The starting design is a nanobody set against YtxJ, a bacillithiol system redox-active protein from a Saprospirales bacterium. Its CDR2 lies on the target's helices, while CDR1 and CDR3 meet the neighboring loops and strand. All structures and binding outcomes here are computed predictions, and none comes from an assay.

Target: MNRDHLPANWIKIVNESDLEDAIRISQDQPVFIFKHSTRCGISAHALYELEKWNEEYSEKVRVFFLDLLSYRPISNSIASNFKVPHQSPQLIGLMNGEAVHSISHSSINHADLNVFYRKMLPLTESH

Starting design: QVQLVESGGGLVQTGGSLRLSCAASGRTSDINRMGWFRQAPGKEREFVSSILRSFGIPFYANSVKGRFTISRDNAKNTVYLQMNSLKAEDTAVYYCAAKDYYIGTSGDVKYDYYWGQGTQVTVSS

Predicted starting complex, target first:
């Protein structure tokens, strides 16, 4: 699966250490955590929308990708550690190690991604 | 409700070191972050350092990076701030802070902050 693989600049979450890296990077730039279900049409469409959006914003946000079916314990860890109830698909905006916004399902589209990103920019006092 | 008790402040010479401690008691299991703020006379309270409950990942203000180290003892619900290479500019009242997260009655995500009483750090030349 070559063209269906993640964009080269995305980072897979396959263990807790990858989640810790997302937290550390979020100190310096906005981070997206994308929970994807490989067996869900809505999730496949969300993935496509995020890929296309990210081509324009690749240096503005760092994307971390989670395969939900392969890594359910990590998905549970994300929900509990960031206190964001699980959804599939789900995009979580992370700043300074805390979830500041999330969108899910059909809300993961180009127009709503623009709004989502803009909402992350004013968040400066969440230490 | 969470209670925070700071200790370890005092007078130290420039270039010296101090270690602050903050012990948390009460409903500590929901706290997602603990840390330190400081306030010098006539200035706004400013962020110094914090540490996440999850993974123990530390955060630092640029002005203290490389000089201060935050750490946590989860068993004691205590955070420590090791302050090295102290400068006159570090003189301030240092406040321990804790942050938790909860869903309010409207369903919105909300954050609460808890503050200690403060401990004076004075750096003399």
């Amino acid at each position: 699966m070559n063209r269906d693989h993640l964009p080269a600049n995305w980072i897979k979450i396959v263990n807790e250490s990858d989640l810790e890296d997302a937290i550390r990077i979020s100190q310096d730039q906005p981070v997206f955590i994308f929970k994807h279900s490989t067996r869900c049409g809505i999730s496949a469409h969300a993935l496509y929308e995020l890929e296309k959006w990210n081509e324009e914003y690749s240096e503005k946000v760092r994307v971390f990708f989670l395969d939900l079916l392969s890594y359910r314990p990590i998905s549970n860890s994300i929900a509990s550690n960031f206190k964001v109830p699980h959804q599939s698909p789900q995009l979580i905006g992370l700043m300074n190690g805390e979830a500041v916004h999330s969108i899910s399902h059909s809300s993961i589209n180009h127009a709503d991604l623009n709004v989502f990103y803009r909402k992350m920019l004013p968040l400066t006092e969440s230490h | 409700q969470v209670q925070l008790v700071e200790s370890g402040g005092g007078l130290v010479q420039t270039g010296g070191s101090l270690r602050l401690s903050c012990a948390a008691s009460g409903r500590t299991s929901d706290i997602n972050r603990m840390g330190w703020f400081r306030q010098a006379p006539g200035k706004e309270r400013e962020f110094v350092s914090s540490i996440l409950r999850s993974f123990g990942i530390p955060f630092y203000a640029n002005s203290v990076k490389g000089r201060f180290t935050i750490s946590r003892d989860n068993a004691k619900n205590t955070v420590y701030l090791q302050m090295n290479s102290l400068k006159a500019e570090d003189t301030a009242v240092y406040y321990c802070a804790a942050k938790d997260y909860y869903i309010g009655t409207s369903g919105d995500v909300k954050y609460d902050y808890y503050w200690g009483q403060g401990t004076q750090v004075t750096v003399s030349s």

Numbering is sequential along each chain, not by an antibody scheme, and target residues are always marked as such. In CDR2, Phe55 and Ile57 cover the helical surface around target Ile23, and Ser54 hydrogen bonds to target Asn81. Arg33 of CDR1 and Lys99 of CDR3 form salt bridges with target Glu98, and Tyr101 rests on target Lys83.

The first variant is p.Ile57Ala, and its predicted effect on binding is strongly unfavorable. Ile57 lies against target Glu20, Ile23 and Arg24, and with alanine no reliable pose emerges. A methyl group is probably too short to cover the isoleucine and the carbon stems of its charged neighbors.

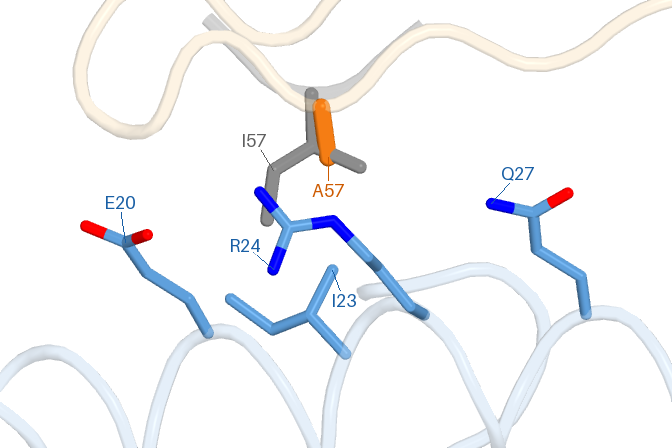
The p.Ile57Ala variant is laid onto the earlier pose by target Glu20, Ile23, Arg24 and Gln27, with the old side chain gray, the new one orange and target residues blue. In every panel, a dashed line is a polar contact in that particular model; some don't hold up in repeat predictions, and the text doesn't count them.

With p.Phe55Leu in place, the target is predicted to be engaged far worse than by the starting design. The ring spans target Leu19, Glu20, Ile23 and Asn81, whereas the leucine variant cannot be placed with confidence. Both side chains are hydrophobic, so size and flatness seem to matter too.

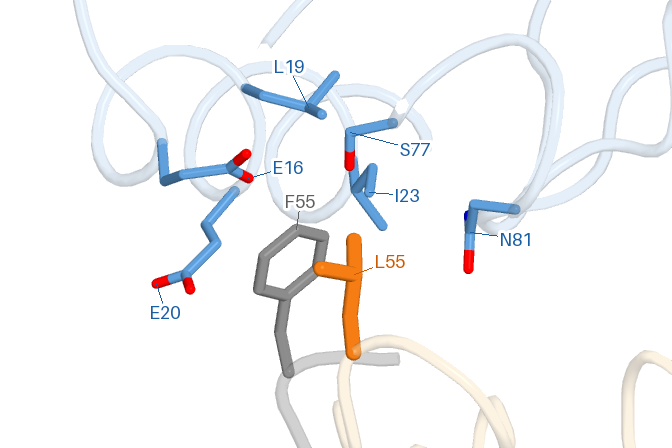
The p.Phe55Leu change is shown with target Leu19, Glu20, Ile23 and Asn81.

Swap in p.Ser54Tyr and the design becomes a stronger binder by prediction. Tyrosine gives up serine's hydrogen bond to target Asn81 but still rests against it, perhaps offering more surface. Elsewhere, Phe59 reaches target Gly97, Tyr102 meets target Lys83, and Ile103 forms a backbone hydrogen bond with that lysine. This becomes the best design so far.

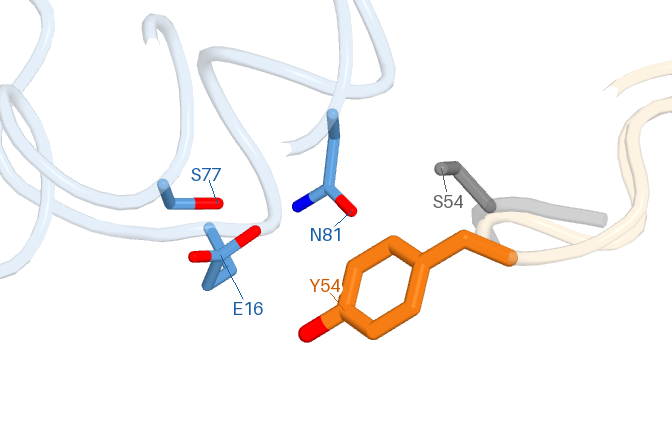
The p.Ser54Tyr change is shown with target Glu16, Ser77 and Asn81.

With p.Arg33Tyr, the binder is expected to bind far less tightly. Arginine pairs with target Glu98 and hydrogen bonds to the backbone of target Asn96, while tyrosine yields no dependable pose. A rigid, neutral ring probably cannot replace that long, flexible donor.

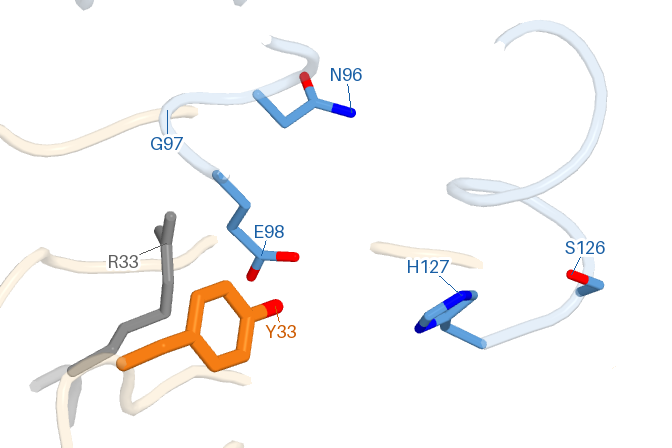
The p.Arg33Tyr change is shown with target Asn96, Gly97 and Glu98.

For p.Tyr101Lys, the predicted effect on binding is unfavorable. In the best design so far, Tyr101 lies on target Glu98. Lysine hydrogen bonds to the backbone of target Phe82 instead, and Asp30 gains a salt bridge with target Lys83. Despite its charge, the new lysine does not pair with the glutamate, and the added bonds apparently fail to repay the lost packing.

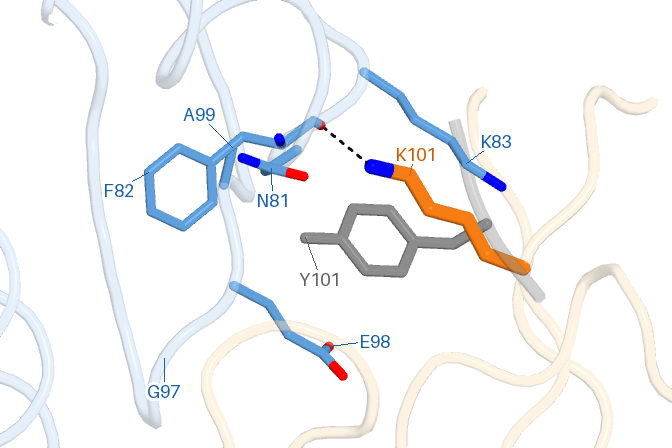
The p.Tyr101Lys change is shown with target Phe82, Lys83 and Glu98.

With p.Tyr54Asn in place, modelled engagement is about as good as in the best design so far. Asparagine both touches and hydrogen bonds to target Asn81, but the Phe59, Tyr102 and Ile103 contacts that arrived with tyrosine disappear. The new bond may offset those losses. Tyr54 stays.

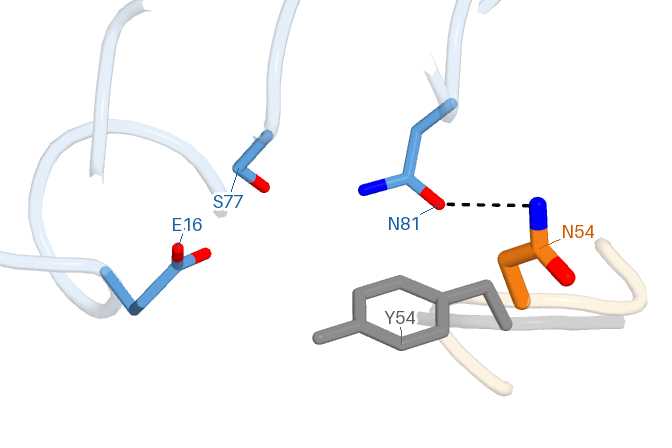
The p.Tyr54Asn change is shown with target Glu16, Ser77 and Asn81.

Swap in p.Tyr101Phe + p.Asp108Ser + p.Val109Ile and the result is a weaker predicted binder. Phe101 leaves target Glu98 and only grazes target Phe82 and Lys83. Ser108 brushes target His101, where aspartate had no steady contact, and Ile109 sits on target Val100 as valine did. Arg33 gains a hydrogen bond to the backbone of target Gly97. No single change can be blamed.

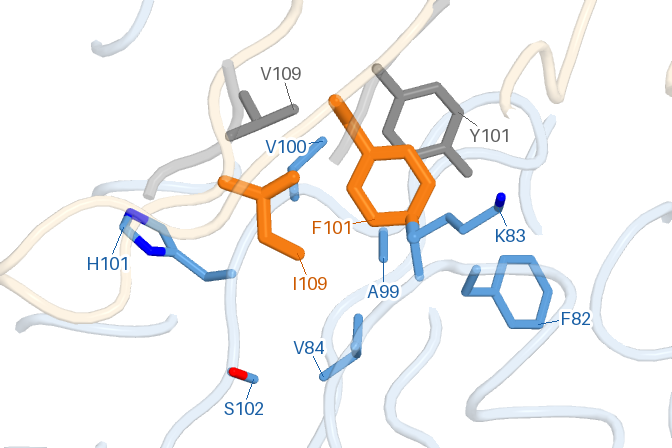
The p.Tyr101Phe and p.Val109Ile changes are shown with target Phe82, Lys83 and Val100.

With p.Phe55Ser, binding is expected to be far weaker. Phe55 now covers target Leu19, Ile23, Asn81 and Phe82, and serine leaves the pose uncertain. A small polar group presumably leaves this largely hydrophobic patch bare.

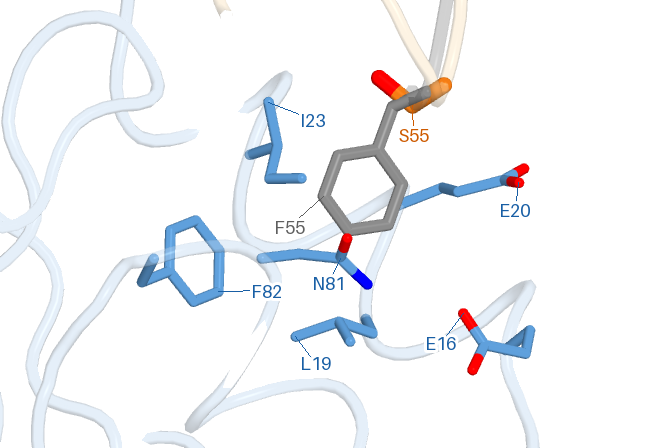
The p.Phe55Ser variant is laid onto the earlier pose by target Leu19, Ile23, Asn81 and Phe82.

For p.Ser50Ile + p.Tyr102Ser + p.Tyr113Phe, the computed effect is strongly unfavorable, and no trustworthy pose remains. The changes remove the ring resting on target Lys83 and the Tyr113 hydroxyl, which probably makes that residue's hydrogen bond to the backbone of target His127. They also add bulk at Ser50, which has no steady target contact. Any of these could be responsible.

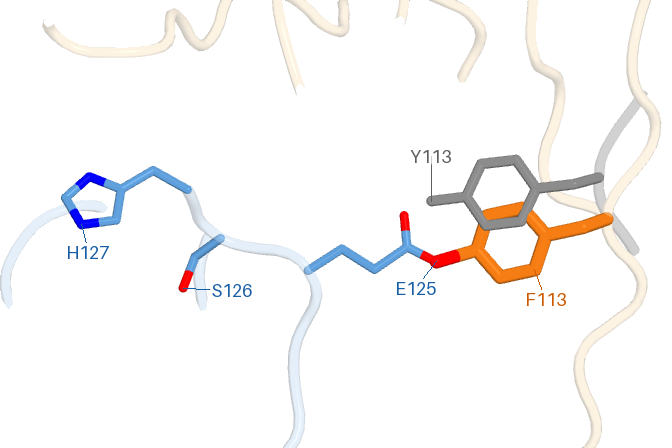
The p.Tyr113Phe change is shown with target Glu125, Ser126 and His127.

With p.Ser106Asn in place, the target is predicted to be engaged about as well as before. Neither side chain holds a steady contact, which may explain the tolerance, although Tyr102 and Ile103 lose their contacts with target Lys83. The change is not kept.

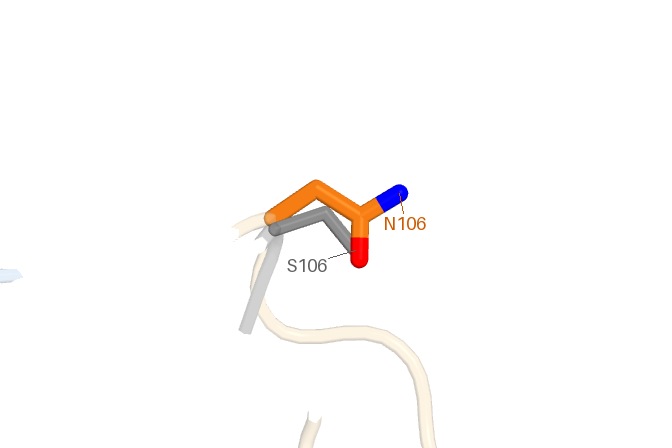
The p.Ser106Asn change is shown, with no target residue near enough to draw.

Swap in p.Tyr101His and the prediction is a much stronger binder. Histidine keeps tyrosine's packing on target Glu98 and adds hydrogen bonds to that residue and to the backbone of target Ala99. Its compact ring, with nitrogens able to donate or accept, seems well matched to this polar spot. The change joins Tyr54 in the best design so far.

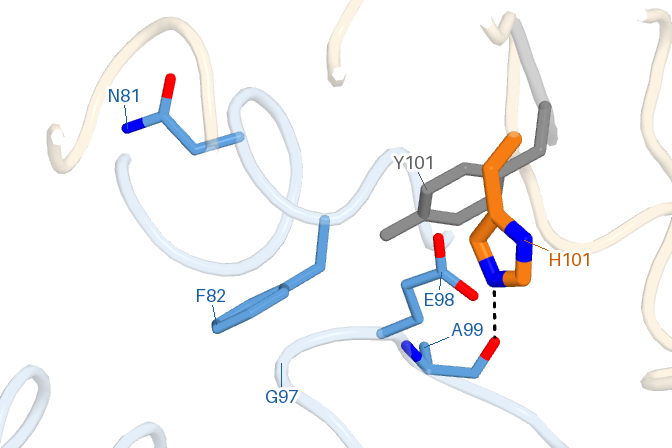
The p.Tyr101His change is shown with target Glu98 and Ala99.

With p.Gly107Gln, the binder is expected to bind far less tightly. Glycine's backbone hydrogen bonds to target His101 and Ser102, and glutamine keeps only the first bond. Asp30 and Asp100 also lose their links to target Lys83, and Ile103 leaves target His101. The loop may need glycine's backbone freedom to lie along the strand.

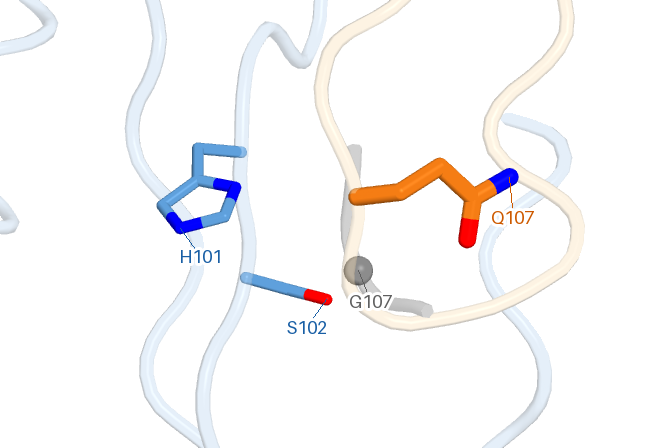
The p.Gly107Gln change is shown with target His101 and Ser102.

For p.Tyr54Asn, now alongside the binder's His101, the predicted effect is unfavorable. Asparagine again hydrogen bonds to target Asn81 but this time does not pack against it. Leu52 gains contact with target Gly97, while Gly107 loses its backbone bond to target Ser102. A change that is neutral in one design can thus be costly in another.

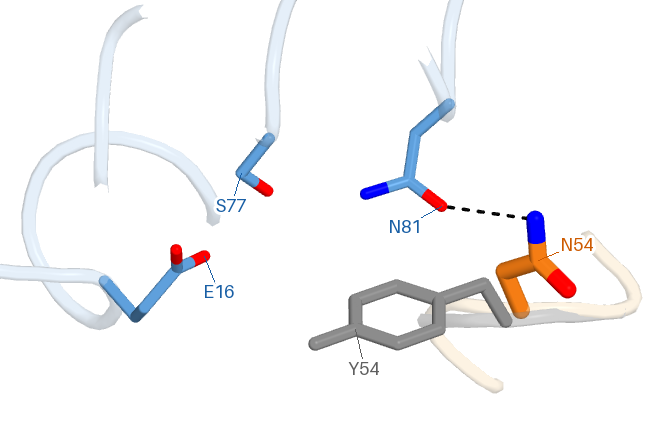
The p.Tyr54Asn change in the histidine-bearing design is shown with target Ser77 and Asn81.

With p.Ile103Lys in place, modelled engagement is far worse than in the best design so far. Ile103 bonds backbone to backbone with target Lys83 and nestles against target Val84, Ala99, Val100 and His101. Lysine gives no reliable pose, plausibly because it pushes a charge into a mostly nonpolar site.

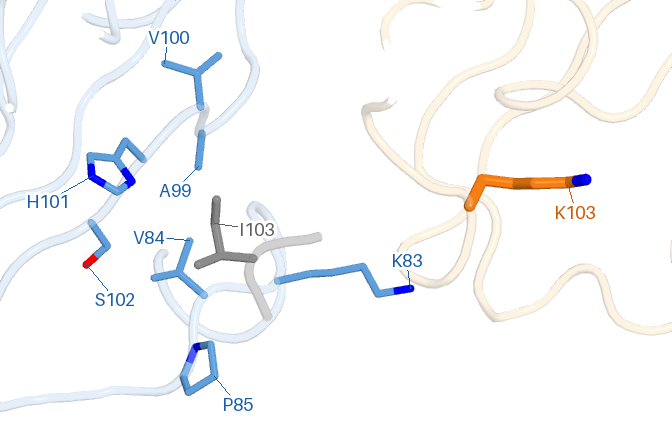
The p.Ile103Lys variant is laid onto the earlier pose by target Lys83, Val84, Ala99, Val100 and His101.

Swap in p.Val109Pro and the design becomes a far weaker binder by prediction. Valine rests on target Val100, and the proline variant cannot be confidently positioned. Proline restricts the backbone and lacks an amide hydrogen, either of which could disturb the fit beside a strand.

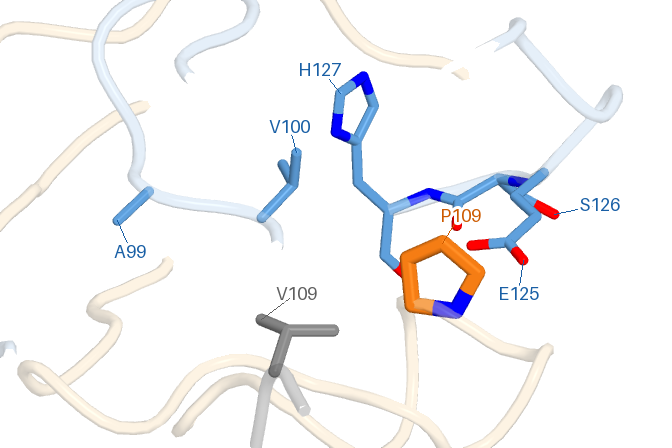
The p.Val109Pro variant is laid onto the earlier pose by target Ala99 and Val100.

With p.His101Ser + p.Tyr102Trp + p.Asp108Thr, the binder is expected to bind more tightly. Ser101 loses histidine's hydrogen bonds and only skims target Phe82, Lys83 and Glu98. Trp102 takes over tyrosine's place on target Lys83. Thr108 brushes target Val100 and His101, where aspartate grazed target His101 and Lys119. Val109 gains a backbone hydrogen bond with target Val100, while Arg33 lets go of target Glu98 and Lys99 stops packing on it. The larger ring and closer strand pairing may outweigh these losses, but the changes cannot be credited separately. All three carry forward.

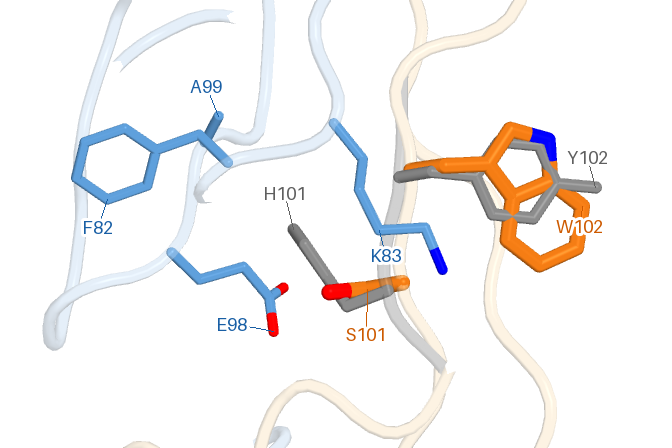
The p.His101Ser and p.Tyr102Trp changes are shown with target Phe82, Lys83 and Glu98.

For p.Phe55Leu in this design, the predicted effect is unfavorable. Leucine abandons the ring's contacts with target Leu19, Ile23, Asn81 and Phe82 for target Glu16 and Glu20. Tyr54 picks up target Leu19 and a hydrogen bond to target Ser77, and Lys99 bonds to the backbone of target His127. These gains apparently cannot replace the ring, so Phe55 stays.

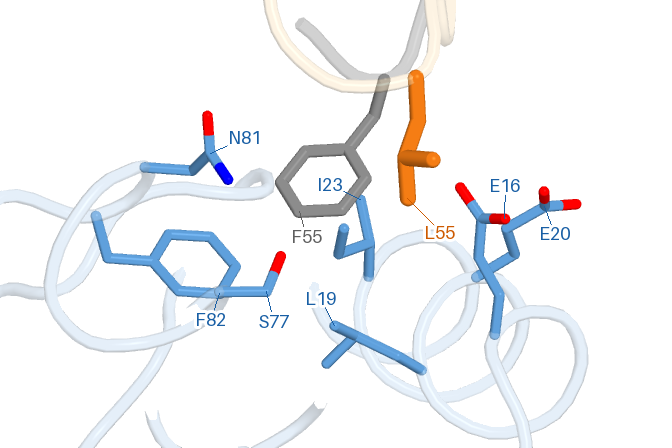
The p.Phe55Leu change is shown with target Glu16, Leu19, Glu20, Ile23 and Phe82.

The best design overall differs from the start by p.Ser54Tyr + p.Tyr101Ser + p.Tyr102Trp + p.Asp108Thr. It is predicted to bind far better, with a confidently modelled interface.

Final design: QVQLVESGGGLVQTGGSLRLSCAASGRTSDINRMGWFRQAPGKEREFVSSILRYFGIPFYANSVKGRFTISRDNAKNTVYLQMNSLKAEDTAVYYCAAKDSWIGTSGTVKYDYYWGQGTQVTVSS

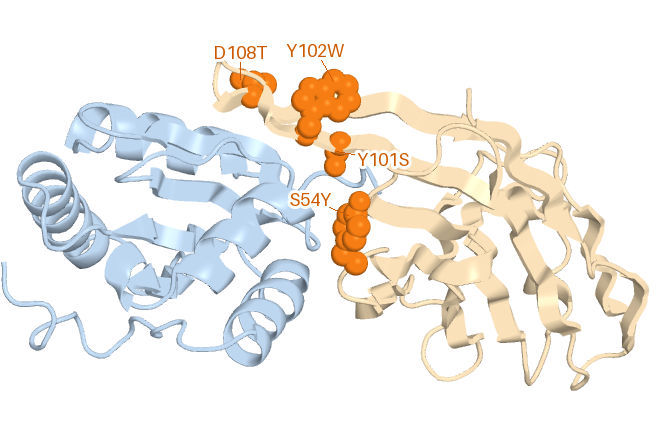
The final complex is shown with the target pale blue, the binder pale orange and the side chains that differ from the start as orange spheres.

The predictions favor a binder that covers both the target's helical patch and its strand. On the helices, they favor an aromatic ring at binder position 55 and a substantial hydrophobe at 57, around target Ile23, with Tyr54 against target Asn81. Along the strand, they favor nonpolar Ile103 and Val109, and Gly107 bonding through its backbone. Target Lys83 is met by Asp100 and a ring at 102, target Glu98 by Lys99, and the backbone of target Asn96 by Arg33. At binder position 101, histidine improves on tyrosine, while serine is supported only together with Trp102 and Thr108. The predictions argue against shrinking 55 or 57, tyrosine at 33, lysine at 101 or 103, glutamine at 107 and proline at 109.